Student: The target is an ANR family transcriptional regulator from Enterobacteriaceae: MDWQSDKRDPATLWFSLSSRAAEHEQGKEWHIAALLWKEAAQYAKAHLNIEWANLRGDFCTLRANRLPKYNE

The starting binder is a nanobody, numbered sequentially rather than by an antibody scheme: QLQLVESGGGLVQAGGSMRLSCAASRNIYLYHVGWHRQAPGKQRELVAKILLDITDYADSVKGRFTISRDNTKNTVYLQMNSLKVEDTAVYYCAARPLETGRDYWGQGTQVTVSS

What is the site like?

Tutor: It spans the target's N-terminal loop, including W3 and R8, and a helical surface where L17, I32 and L36 lie among charged residues such as R20 and E39. Every structure here, and every gain, loss or tie, is computed rather than measured.

Student: What happens with K49->N, I54->D and L98->R?

Tutor: Predicted binding is far weaker, with no reliable pose. Originally, binder K49 forms a salt bridge with target D6, I54 lies against target S16 and L17, and L98 meets target E39. Losing the bridge or putting a charge beside leucine could hurt, but the effects aren't separable.

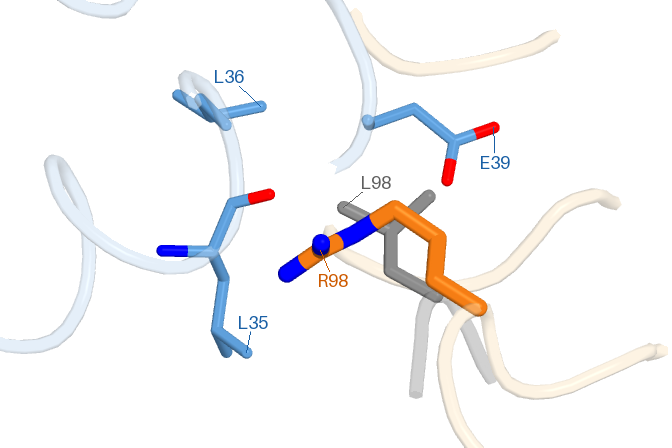
L98->R overlaid on the earlier pose near target L35, L36 and E39, with the old side chain gray, the new orange and target residues blue. Here and below, any dashes link polar atoms that lie close in one sampled model; the text follows the consensus of the predictions, so the two can differ.

Student: And H32->Y, L52->G and T55->P?

Tutor: This mutant scores below the start. Tyrosine keeps histidine's contacts with target W3 and E39, and position 55 only grazes the target. Glycine gives up leucine's packing against target R20 and L36, and binder K49 loses its salt bridge.

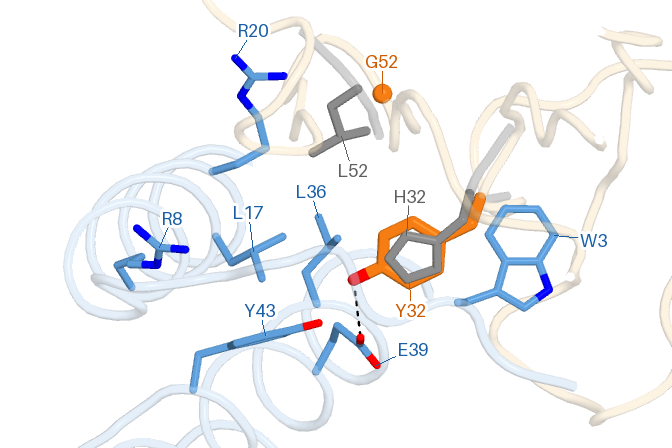
H32->Y and L52->G with target W3, R20, L36 and E39.

Student: What about D53->F alone?

Tutor: Predicted affinity is lower. Phenylalanine rests against target R20, where aspartate made a salt bridge, suggesting that charge pairing is worth more there than packing.

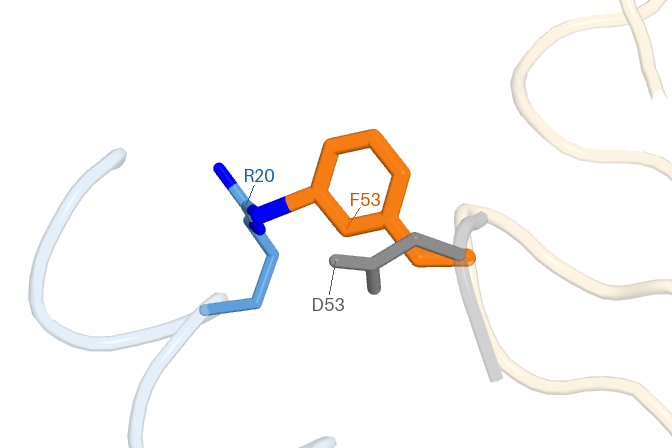
D53->F beside target R20.

Student: How do H32->Y, T55->P and G101->K fare?

Tutor: Predicted binding is improved, and this becomes the current lead. In CDR1, Y32 packs against target W3 and hydrogen-bonds to Y43 as well as E39. In CDR3, K101 adds a salt bridge to target E39 where glycine had no lasting contact, while P55 stays off the target. The gains apparently outweigh losses elsewhere, including binder D53's bridge, though no single substitution can take the credit.

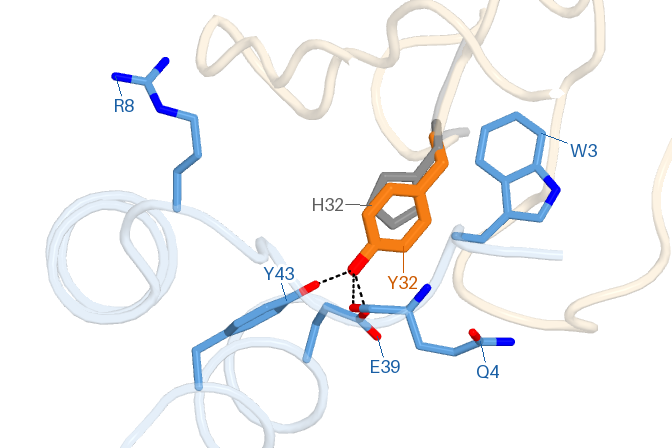
H32->Y among target W3, Q4, E39 and Y43.

Student: From that lead, what do L30->W, I54->N and E99->T do?

Tutor: They give a far poorer predicted binder that can't be placed with confidence. In the lead, L30 touches target I32 and L36, I54 touches target T12, L13 and S16, and E99 touches target L35. Three packing sites change at once.

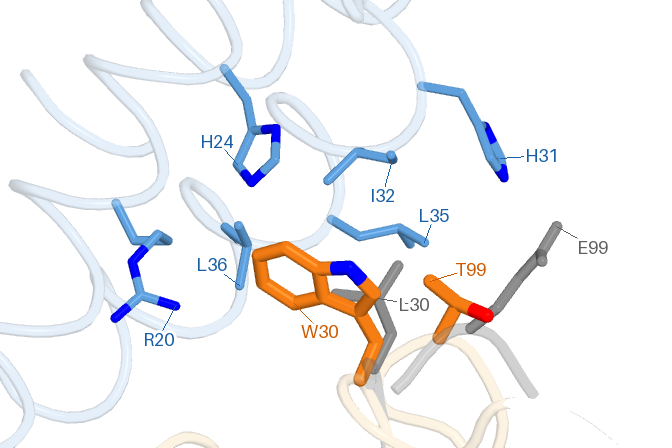
L30->W and E99->T overlaid on the earlier pose near target I32, L35 and L36.

Student: And Y32->F, I54->L and D103->G?

Tutor: Predicted binding is greatly reduced, leaving no dependable pose. Phenylalanine lacks the hydroxyl for hydrogen bonds to target E39 and Y43, glycine can't reproduce aspartate's bond to target W3, and leucine alters the branching at 54. The missing polar groups are plausible causes.

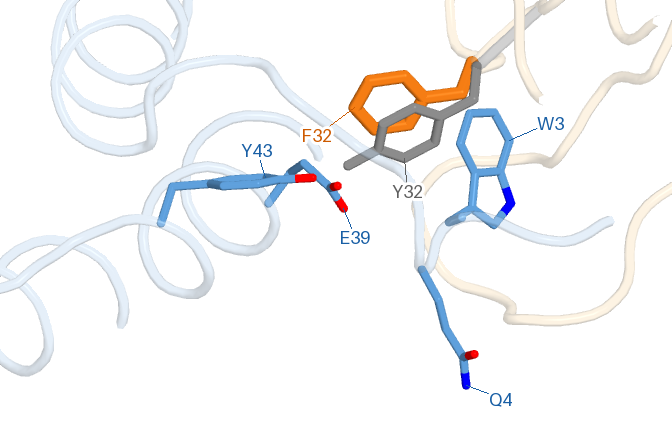
Y32->F with target W3, Q4, E39 and Y43.

Student: What does L30->W do by itself?

Tutor: It scores far below the current lead, and the pose is uncertain. Leucine fits against target I32 and L36, where the much larger indole probably lacks room. This substitution alone could account for the drop in the earlier triple mutant containing it.

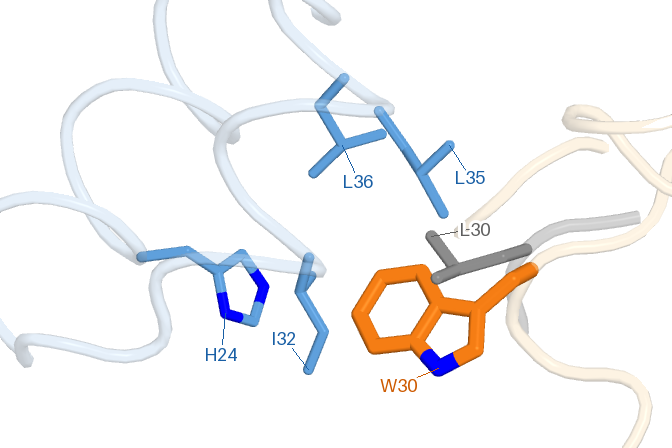
L30->W near target H24, I32, L35 and L36.

Student: How about Y29->H, L30->I and E99->I?

Tutor: Predicted affinity is much lower, with no trustworthy pose. The lead's Y29 hydrogen-bonds to target R20 and H24, which a shorter histidine may not reach. The two branched isoleucines might also fit poorly against target I32, L35 and L36.

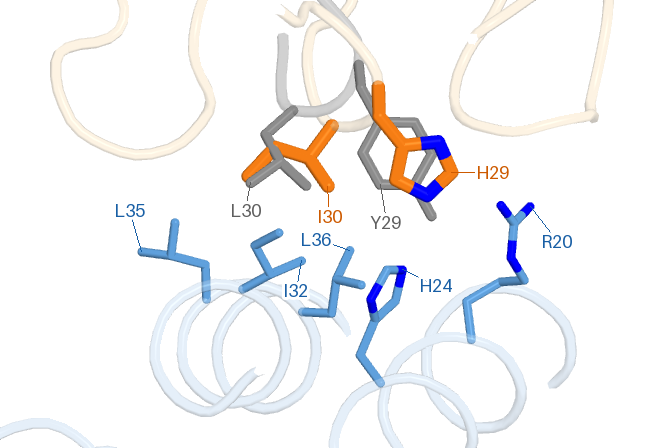
Y29->H and L30->I near target R20, H24, I32 and L36.

Student: And I28->V, L52->G and P97->S?

Tutor: Predicted binding is weaker. Binder positions 28 and 97 have no persistent target contact before or after, whereas glycine loses L52's packing on target L17 and R20. Both mutants with G52 fall behind, which suggests the leucine matters without isolating it.

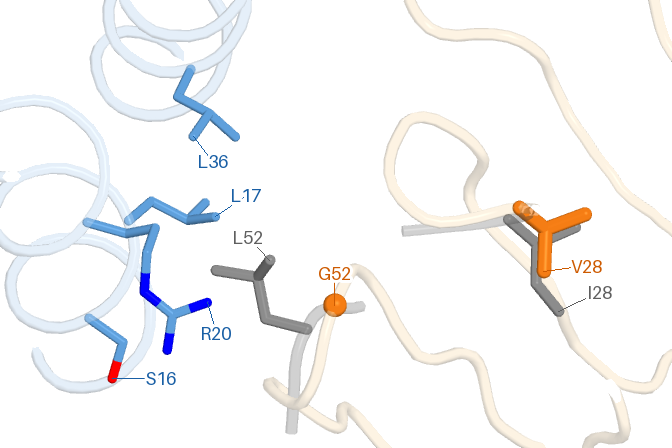
L52->G and I28->V, with target S16, L17, R20 and L36.

Student: What comes of Y32->W?

Tutor: The mutant is a better predicted binder and becomes the current lead. Tryptophan keeps the packing on target W3 and E39 and the hydrogen bond to E39. It gives up the bond to target Y43 but packs against that ring, Q4 and L13, while binder K49 now hydrogen-bonds to target Y43. The indole seems to fill more space while still supplying a donor.

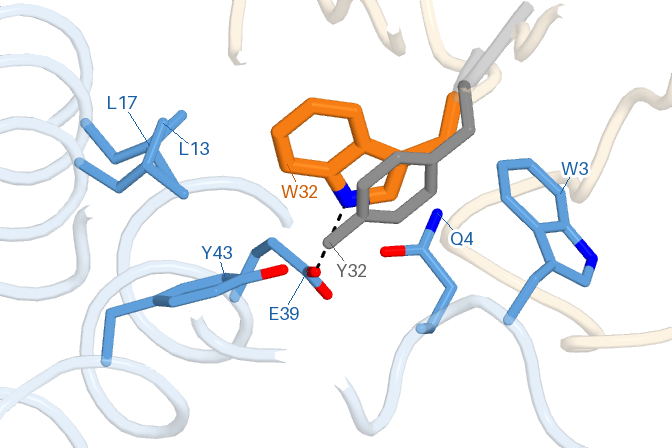
Y32->W among target W3, Q4, L13, E39 and Y43.

Student: What does I54->T do on that background?

Tutor: Predicted binding is essentially unchanged, so the lead keeps I54. Threonine loses contact with target L17 but hydrogen-bonds to S16, apparently an even trade.

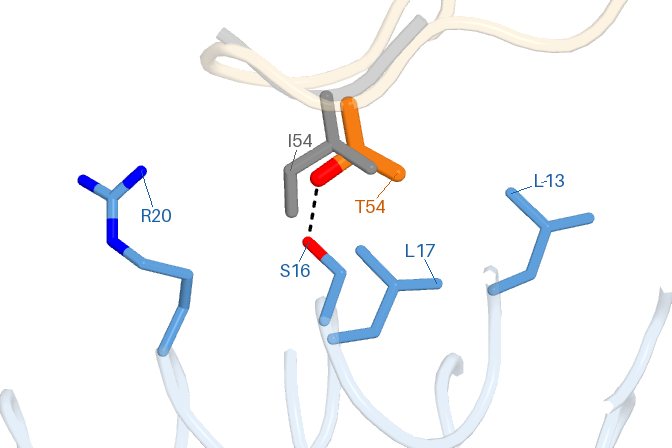
I54->T beside target S16 and L17.

Student: And A58->E?

Tutor: It scores about level with the current lead and isn't kept. Either side chain only brushes target R8, so the added charge finds no salt bridge.

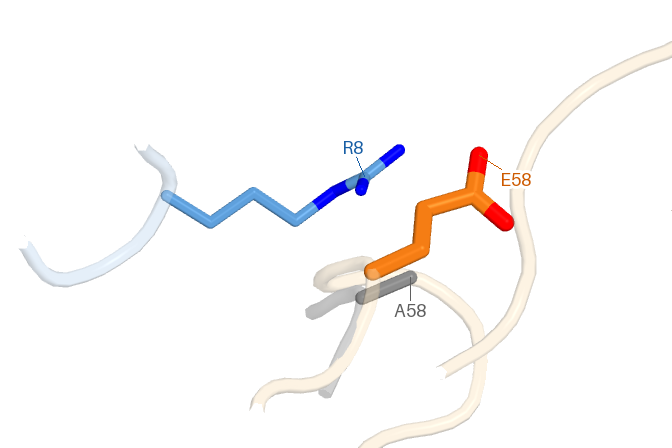
A58->E near target R8.

Student: What about V33->L, G34->S and L98->F?

Tutor: Predicted binding is reduced. L33 makes no stable target contact, S34 gains packing on target W3, and F98 exchanges target L35 for L17. Meanwhile binder W32 stops packing on target E39, and binder K49 loses its bond to target Y43, so the added bulk may disturb its neighbors.

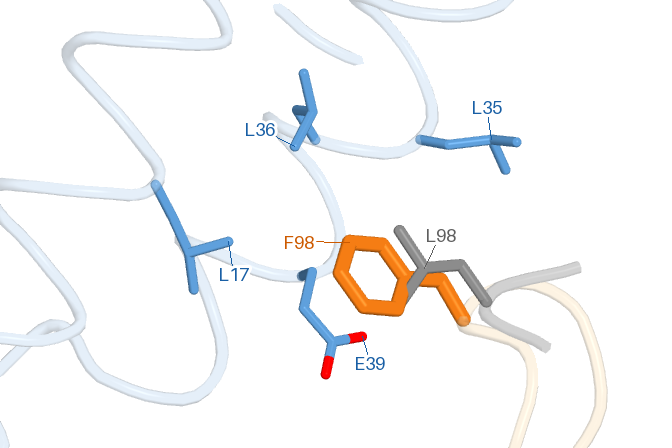
L98->F with target L17, L35, L36 and E39.

Student: How does D56->L fare?

Tutor: It is a poorer predicted binder. Aspartate lies against target R8 and L13, while leucine retains only R8. A negative charge may suit the arginine's surroundings, even without a salt bridge.

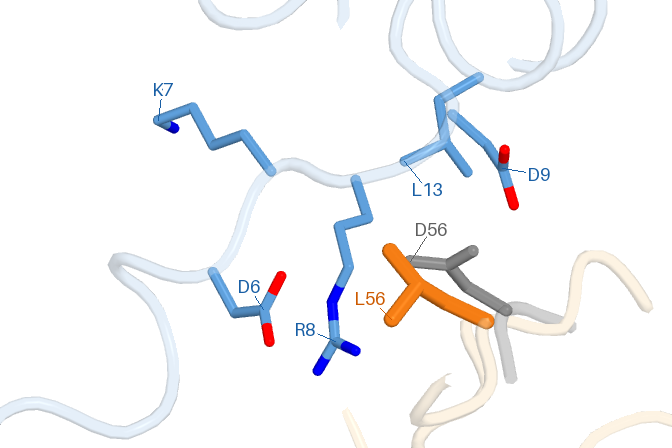
D56->L near target R8 and L13.

Student: And I28->V, W32->Y and E99->R?

Tutor: Predicted affinity is lower. Position 28 remains off the target. R99 keeps contact with target L35, reaches K38 and forms a salt bridge to E39, but tyrosine loses tryptophan's packing on target Q4, L13 and Y43. That reversal is a likely cost, given the earlier single substitution, and binder R96 also loses its bridge to target D2.

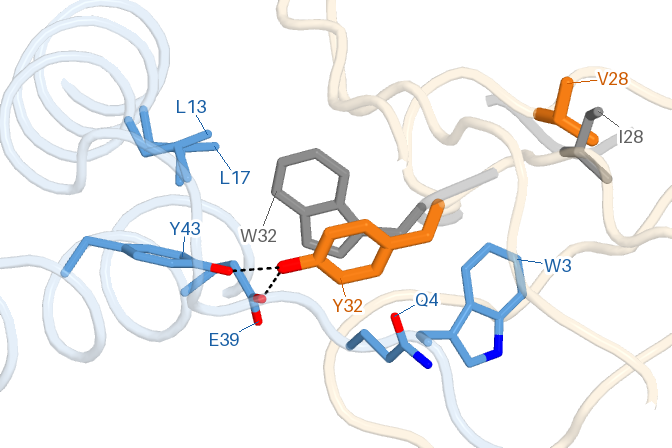
W32->Y and I28->V, with target W3, Q4, L13, E39 and Y43.

Student: What happens with G34->Y, R96->Y and K101->H?

Tutor: This mutant scores far below the current lead. Both tyrosines touch target W3, but the salt bridges from R96 to target D2 and from K101 to target E39 disappear. Binder L46 and A94 also lose contact with target W3, so crowding may compound the loss of charge.

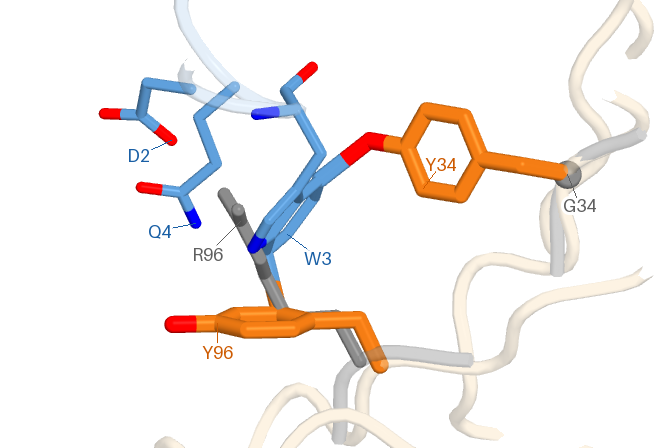
R96->Y and G34->Y beside target D2, W3 and Q4.

Student: And Y29->N, W32->V and K49->I?

Tutor: Predicted binding is much weaker, and no credible pose emerges. The lead's Y29 only skims the target, so the other substitutions are likelier causes. Valine has neither tryptophan's reach nor its donor, and isoleucine can't make lysine's hydrogen bonds to target Q4 and Y43.

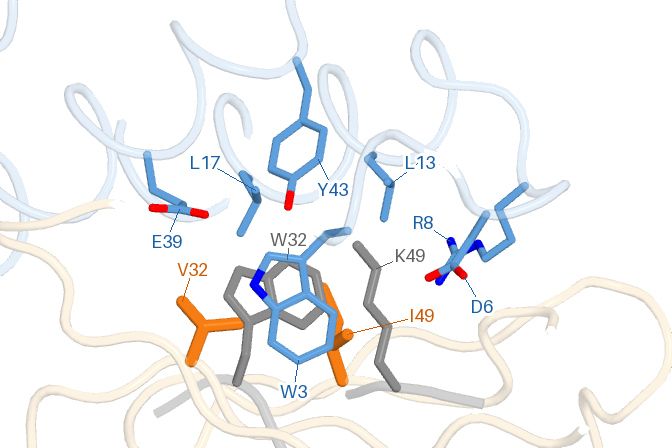
W32->V and K49->I among target W3, L13, E39 and Y43.

Student: Which design is best overall?

Tutor: The one carrying H32->W, T55->P and G101->K: QLQLVESGGGLVQAGGSMRLSCAASRNIYLYWVGWHRQAPGKQRELVAKILLDIPDYADSVKGRFTISRDNTKNTVYLQMNSLKVEDTAVYYCAARPLETKRDYWGQGTQVTVSS

It scores far above the start, with moderate confidence in its predicted interface.

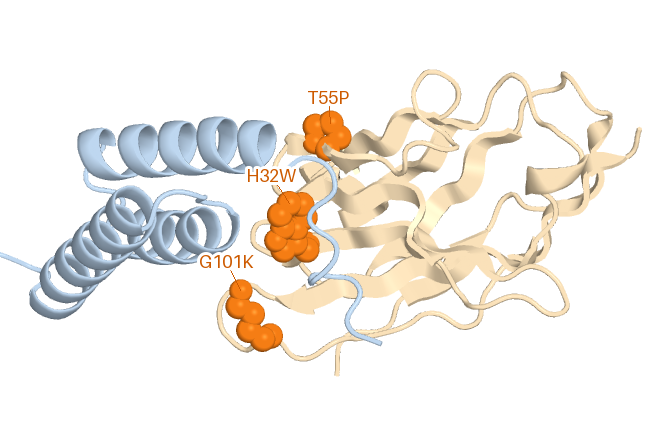
The whole final complex, target pale blue and binder pale orange, with side chains that differ from the start as orange spheres.

Student: So what does this target want from a binder?

Tutor: The predictions favor a large aromatic with a hydrogen-bond donor at binder position 32, spanning target W3, Q4, L13, E39 and Y43. Binder H36, L46, A94, D103 and W105 also gather around target W3, and binder K49 supplies hydrogen bonds nearby.

They also favor complementary charges: binder R96 with target D2, K101 with target E39, and D53 with target R20, although only D53 is tested alone. Aspartate is preferred over leucine at 56, beside target R8. Along the helices, leucines at binder 30, 52 and 98 provide the packing, while 54 accepts isoleucine or threonine.

The models argue against tryptophan at 30 and against hydrophobic replacements for the aspartates at 53 and 56. Less directly, through combined substitutions, they discourage glycine at 52, a small side chain at 32, and removing the positive charges at 49, 96 and 101.